Designing a nanobody against a Rikenellaceae thioredoxin

The target is a thioredoxin from Rikenellaceae, one of a family of small proteins that carry out thiol-disulfide exchange. The site is the surface around its WCGPC motif, formed mostly by loops.

Target sequence: MNNFKQTISRTTPTLVDFYATWCGPCRTMHPILDRLAETLGSRVTILRYDIDDPQNAELVAEHSVRSVPTLVLYRAGRVAWRGSGVVSADHLADIIARIEKER

Starting nanobody (VHH) sequence: EVQLVESGGGLVQAGGSLRLFCAASGFTPFDWDSAWLRQAPGKRREWVALIYPPDNYSYADSVKDRFTISRDNAKNTVSLQMNSLKPEDTAIYFCARETDTGSFLWGQGTQVTVSS

Nothing here is measured in the laboratory: structures and binding effects alike are computed predictions. Numbering runs sequentially along each chain, not by an antibody scheme. Target residues are always labelled as such, and all others belong to the binder.

At the start, framework residues L37, W47 and W106 surround target W22, as does F104 of CDR3. F104 also lies against target C23 and P25 and makes a backbone hydrogen bond with target V68. Framework R44 and R45 form salt bridges with target D50 and D52, respectively.

1. Y52->N/F104->G ranks about level with the starting design, which stays. In CDR2, residue 52 loses a faint contact with target R27. Glycine at 104 keeps the backbone bond but gives up the ring's packing, and T101 loses a backbone bond to target V86. A96 now meets target W22, which may partly compensate.

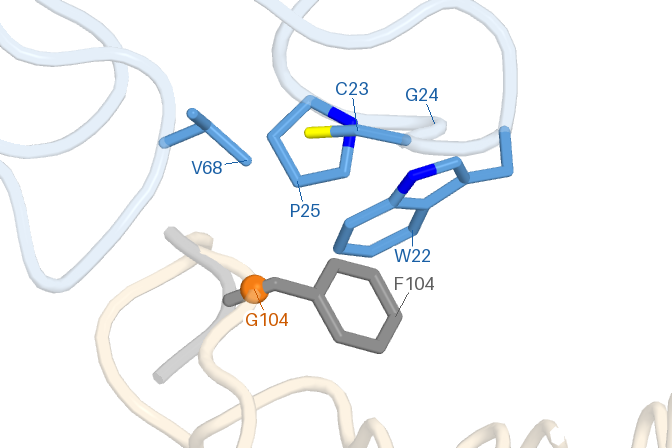
F104->G beside target W22, C23, P25 and V68, with the old side chain gray, the new one orange and target residues blue. The close-ups each come from a single predicted structure, whose polar contacts are dashed; only those that persist from model to model count as bonds in the text.

2. Y52->A/S103->D leaves the rank essentially unchanged and is not kept. Alanine loses the light touch on target R27. In CDR3, S103 only grazes the target, whereas aspartate hydrogen-bonds to target S67 and rests against target S67 and G85. These added contacts bring the pair no net benefit.

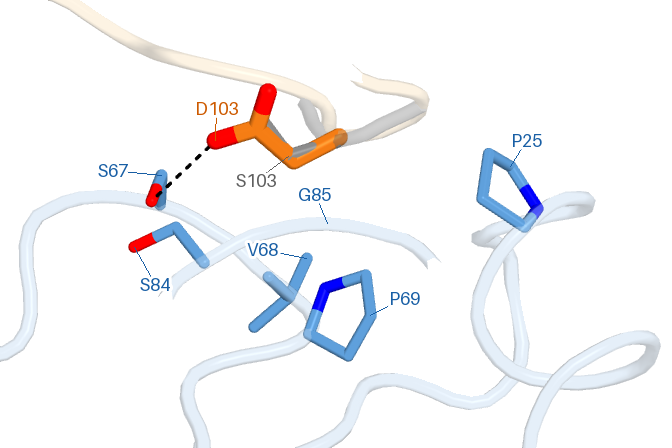
S103->D near target S67, V68, S84 and G85.

3. T99->V ranks higher and becomes the best design so far. Neither side chain at this CDR3 position holds a contact with the target, but A96 gains packing against target W22. Replacing a hydroxyl with a methyl may act indirectly, by changing how the loop sits.

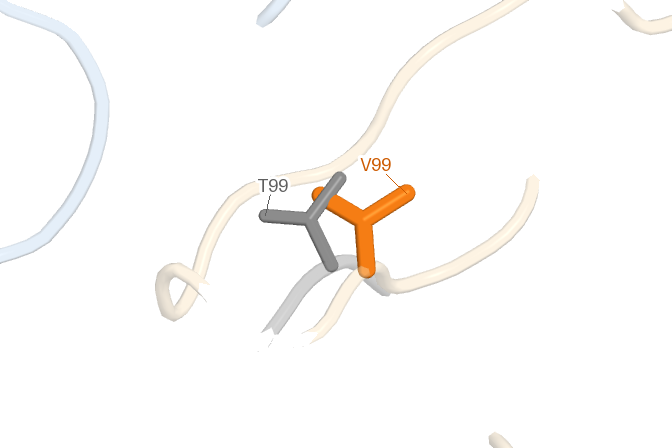
T99->V, with no target residue close enough to draw.

4. S103->G/F104->H is far less likely to bind, by the model, and is dropped. The mutant cannot be placed reliably on the target, so its contacts are unknown. A more flexible loop combined with a more polar ring beside target W22 and P25 could be responsible.

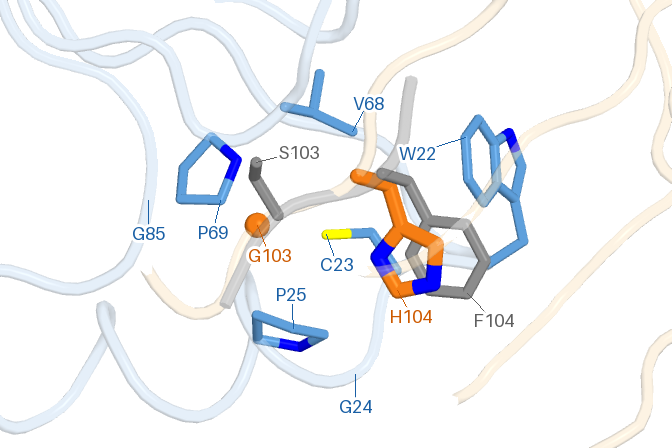
S103->G/F104->H near target W22, C23, P25 and V68.

5. T101->L/S103->G ranks lower and is set aside. Both original CDR3 residues skim the region of target S84 and G85, and the mutant has no dependable modelled position. It shares G103 with the previous mutant, hinting that flexibility here is costly, though neither isolates that swap.

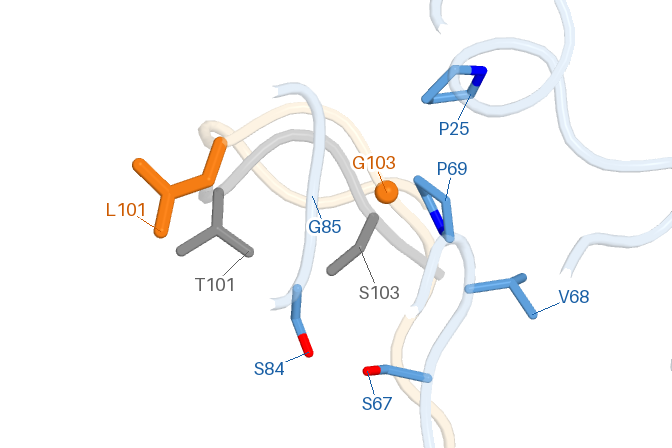
T101->L/S103->G near target P25, S67, S84 and G85.

6. S103->T/F104->L is more likely to bind, by the model, and both swaps join V99 in the best design so far. Threonine, like serine, touches the target only lightly. Leucine preserves the packing against target W22, C23 and P25 and the backbone bond to target V68, so these contacts need no aromatic ring. The fit may be more comfortable, but neither swap can take the credit alone.

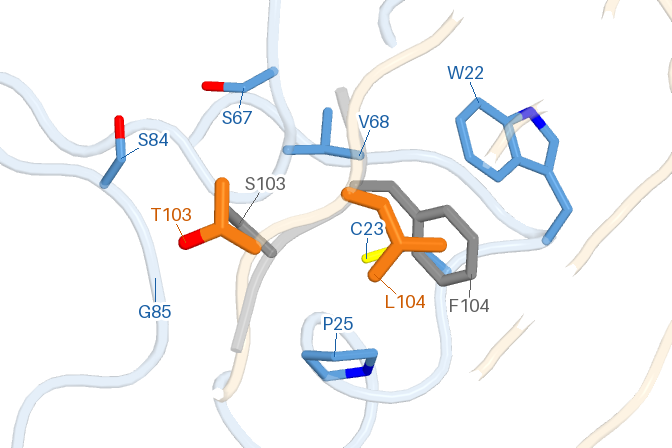
S103->T/F104->L beside target W22, C23, P25, S67 and V68.

7. With A96->T/L105->Y the rank hardly moves, and neither swap is kept. Residue 96 still sits against target W22, and residue 105 against target S67. Both CDR3 positions seem to have room for a larger, hydroxyl-bearing side chain.

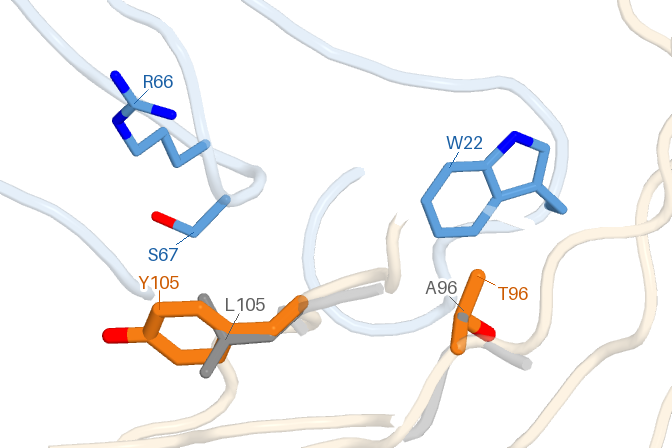
A96->T/L105->Y with target W22, R66 and S67.

8. D33->T/Y52->R ranks lower and is discarded. In CDR1, residue 33 loses its glancing contact with target G24 and P25. Y52 has no stable contact at this stage, but arginine brings a positive charge close to target R27. Repulsion is a plausible cause, though the CDR1 swap may contribute.

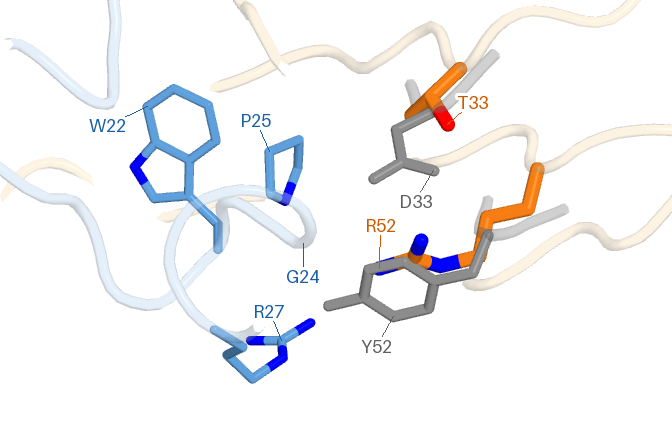
D33->T/Y52->R with target W22, G24, P25 and R27.

9. F30->S/L105->E ranks far higher, and both swaps are carried forward. Residue 30, in CDR1, holds no target contact before or after, and glutamate lies against target S67 as leucine does. The contacts therefore do not explain the gain. A negative charge may suit nearby target R66, but no salt bridge is seen and the two swaps are not separated.

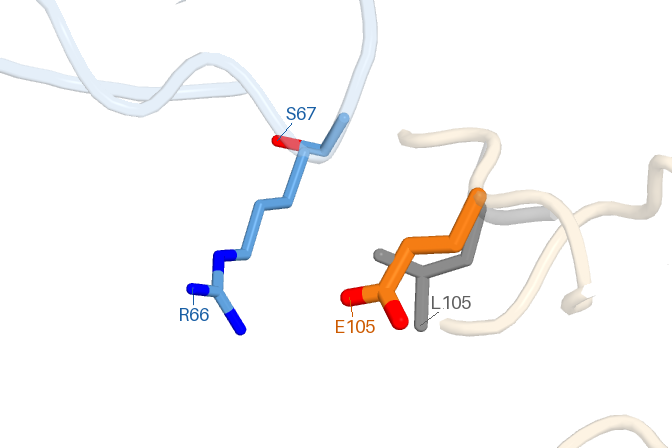
L105->E beside target R66 and S67.

10. T103->S/L104->W ranks far lower than this new best design so far and is dropped. No trustworthy arrangement of the complex emerges. Tryptophan may be too bulky for leucine's place against target W22, C23 and P25, although residue 103 changes too.

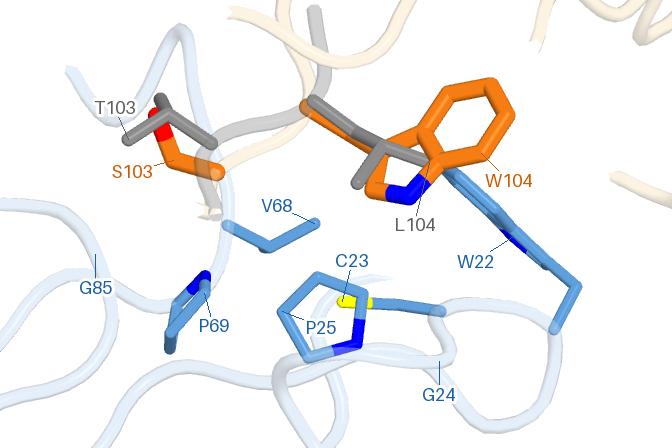
T103->S/L104->W near target W22, C23, P25, V68 and G85.

11. By the model, G102->L/L104->W is much less likely to bind, and it is not kept. Where G102 in CDR3 only brushes the target, leucine adds packing and a backbone bond with target V86. W104 retains the contacts of L104. However, L50 and A96 come off target W22, and Y52 loses the hydrogen bond to target R27 that it makes in the best design so far. The added bulk may push the binder out of position.

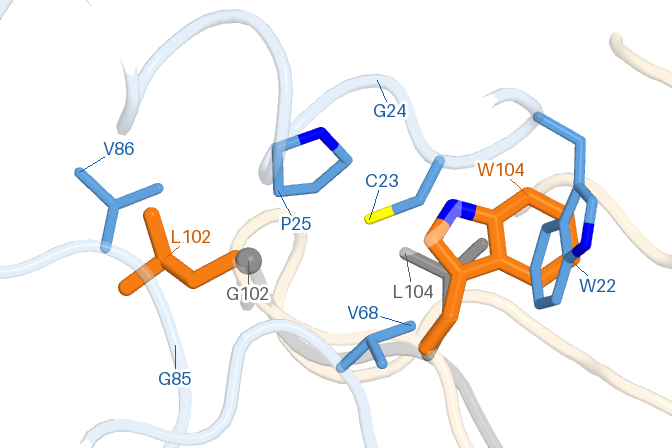
G102->L/L104->W near target W22, P25, V68 and V86.

12. G102->L/T103->S also ranks far lower and is rejected. L102 lies against target G85 and V86 and bonds to the latter's backbone, while residue 103 stays peripheral. The bond from Y52 to target R27 disappears again, this time with L104 intact.

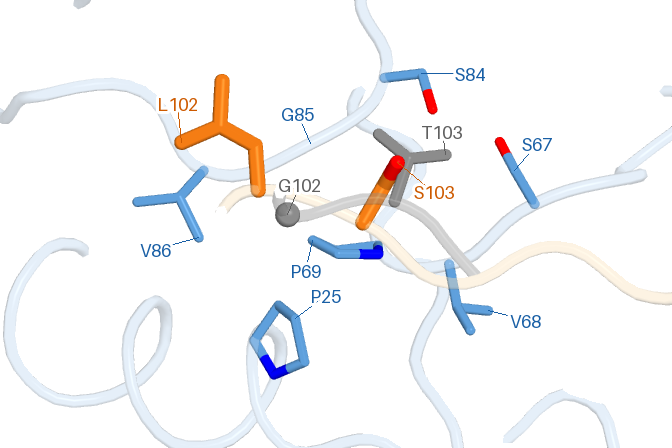
G102->L/T103->S near target P25, S84, G85 and V86.

13. T103->S alone ranks about the same, so threonine stays. Either small hydroxyl side chain just grazes target V68, S84 and G85, and R44 gains a hydrogen bond to the backbone of target D52. This points to W104 and L102 as the likely causes of the losses in mutants 10 and 12.

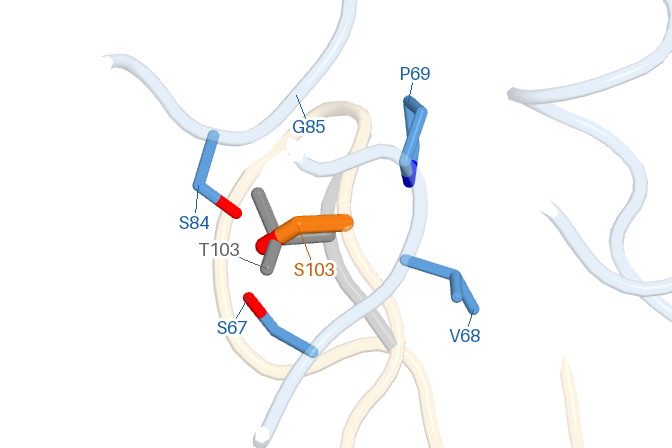
T103->S beside target S67, V68, P69, S84 and G85.

14. N56->S/G102->L falls far lower in rank and is left behind. Residue 56, in CDR2, makes no lasting contact either way, and L102 again engages target V86. The contacts do not explain the drop, but all three L102 mutants share it. Glycine may permit a backbone shape or a close approach that leucine cannot.

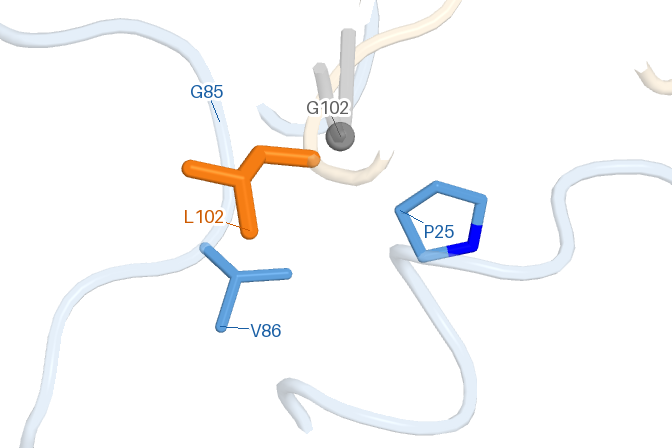
G102->L beside target P25, G85 and V86.

15. L104->W alone makes binding far less likely, by the model, so leucine stays. Tryptophan reaches the same target residues, yet L50 loses its packing against target W22 and Y52 its bond to target R27. The cost belongs to this one swap, whose double ring probably holds CDR2 away from the target.

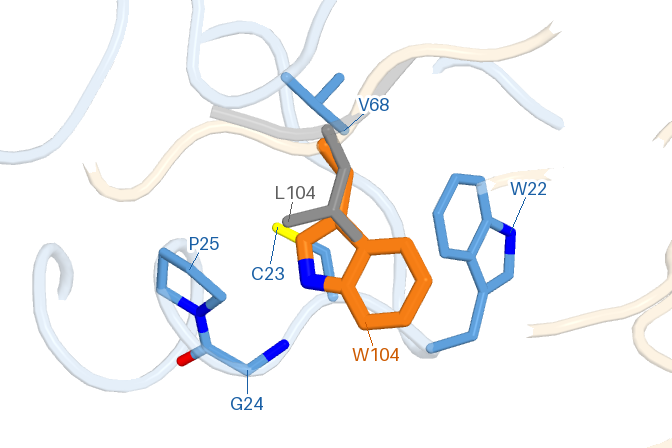
L104->W beside target W22, C23, P25 and V68.

16. S58->E/E105->L ranks lower and is not adopted. Residue 58 has no persistent contact in either form, and the restored leucine still meets target S67. Elsewhere, R44 loses its salt bridge to target D50 and Y52 its bond to target R27. This fits a benefit from E105, although the new CDR2 charge could also matter.

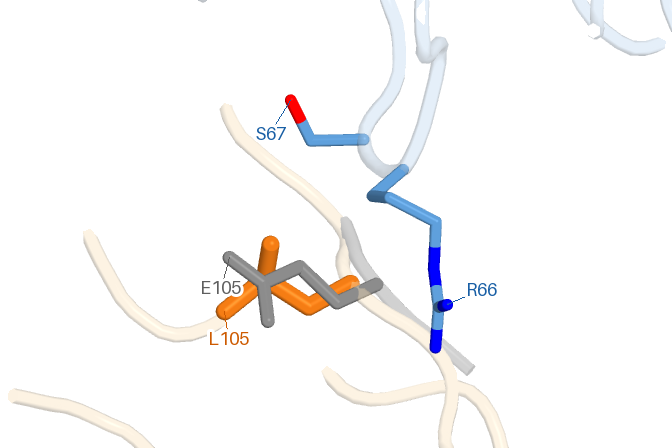
E105->L beside target R66 and S67.

17. Y52->Q/L104->Q ranks much lower and is dropped. Q52 only skims target R27, in place of tyrosine's hydrogen bond. Q104 keeps its backbone bond but loses packing against target C23, as R45 does against target D52. New bonds from R44 and G102 to the target backbone do not make up the difference. A polar amide may be poorly suited to the nonpolar patch at target W22 and P25.

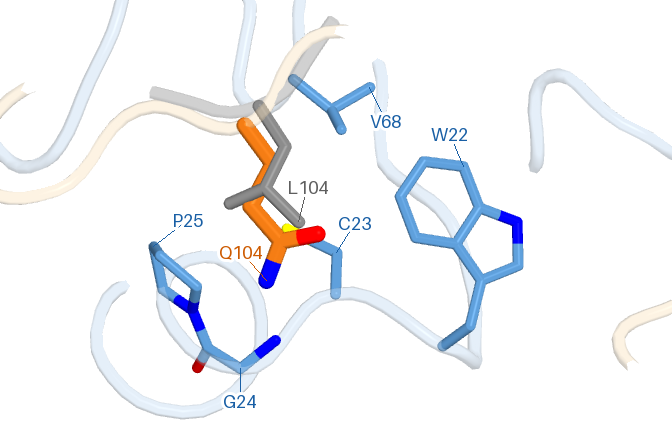
L104->Q beside target W22, C23, P25 and V68.

18. L50->F/L104->I is far less likely to bind, by the model, and is not kept. In CDR2, the larger F50 barely reaches target W22, where leucine packs, and Y52 loses its bond to target R27. Isoleucine preserves the contacts at 104. Both swaps are hydrophobic, so shape is the likely problem, though either could be responsible.

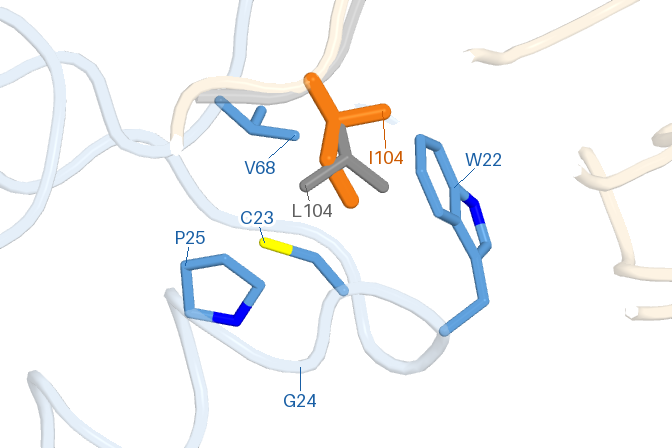
L104->I beside target W22, C23, P25 and V68.

The best design overall is mutant 9, which carries F30->S/T99->V/S103->T/F104->L/L105->E. It ranks far higher than the start, and its interface is predicted with moderate confidence.

Final sequence: EVQLVESGGGLVQAGGSLRLFCAASGFTPSDWDSAWLRQAPGKRREWVALIYPPDNYSYADSVKDRFTISRDNAKNTVSLQMNSLKPEDTAIYFCAREVDTGTLEWGQGTQVTVSS

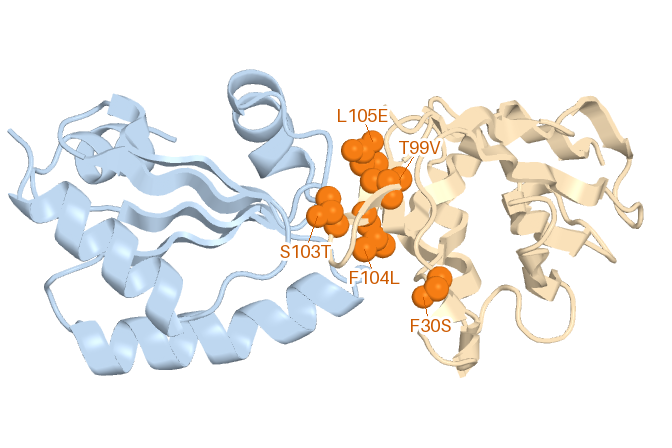
The final complex, with the target pale blue, the binder pale orange and side chains that differ from the start as orange spheres.

The predictions favor a hydrophobic cradle around target W22, built from L37, W47, L50, A96, L104 and W106. Polar contacts flank it: R44 and R45 pair with target D50 and D52, and Y52 hydrogen-bonds to target R27. The roles of the framework residues rest on modelled contacts alone, since none is swapped.

In CDR3, the favored pattern is valine at 99, glycine at 102, threonine or serine at 103, and leucine at 104 with its backbone bonded to target V68. Glutamate at 105 is favored together with serine at 30. The predictions argue against tryptophan at 104 and leucine at 102. Less certainly, they disfavor glycine at 103, histidine or glutamine at 104, a positive charge facing target R27, and F50 combined with I104. They favor keeping the whole interface seated over adding any one local contact.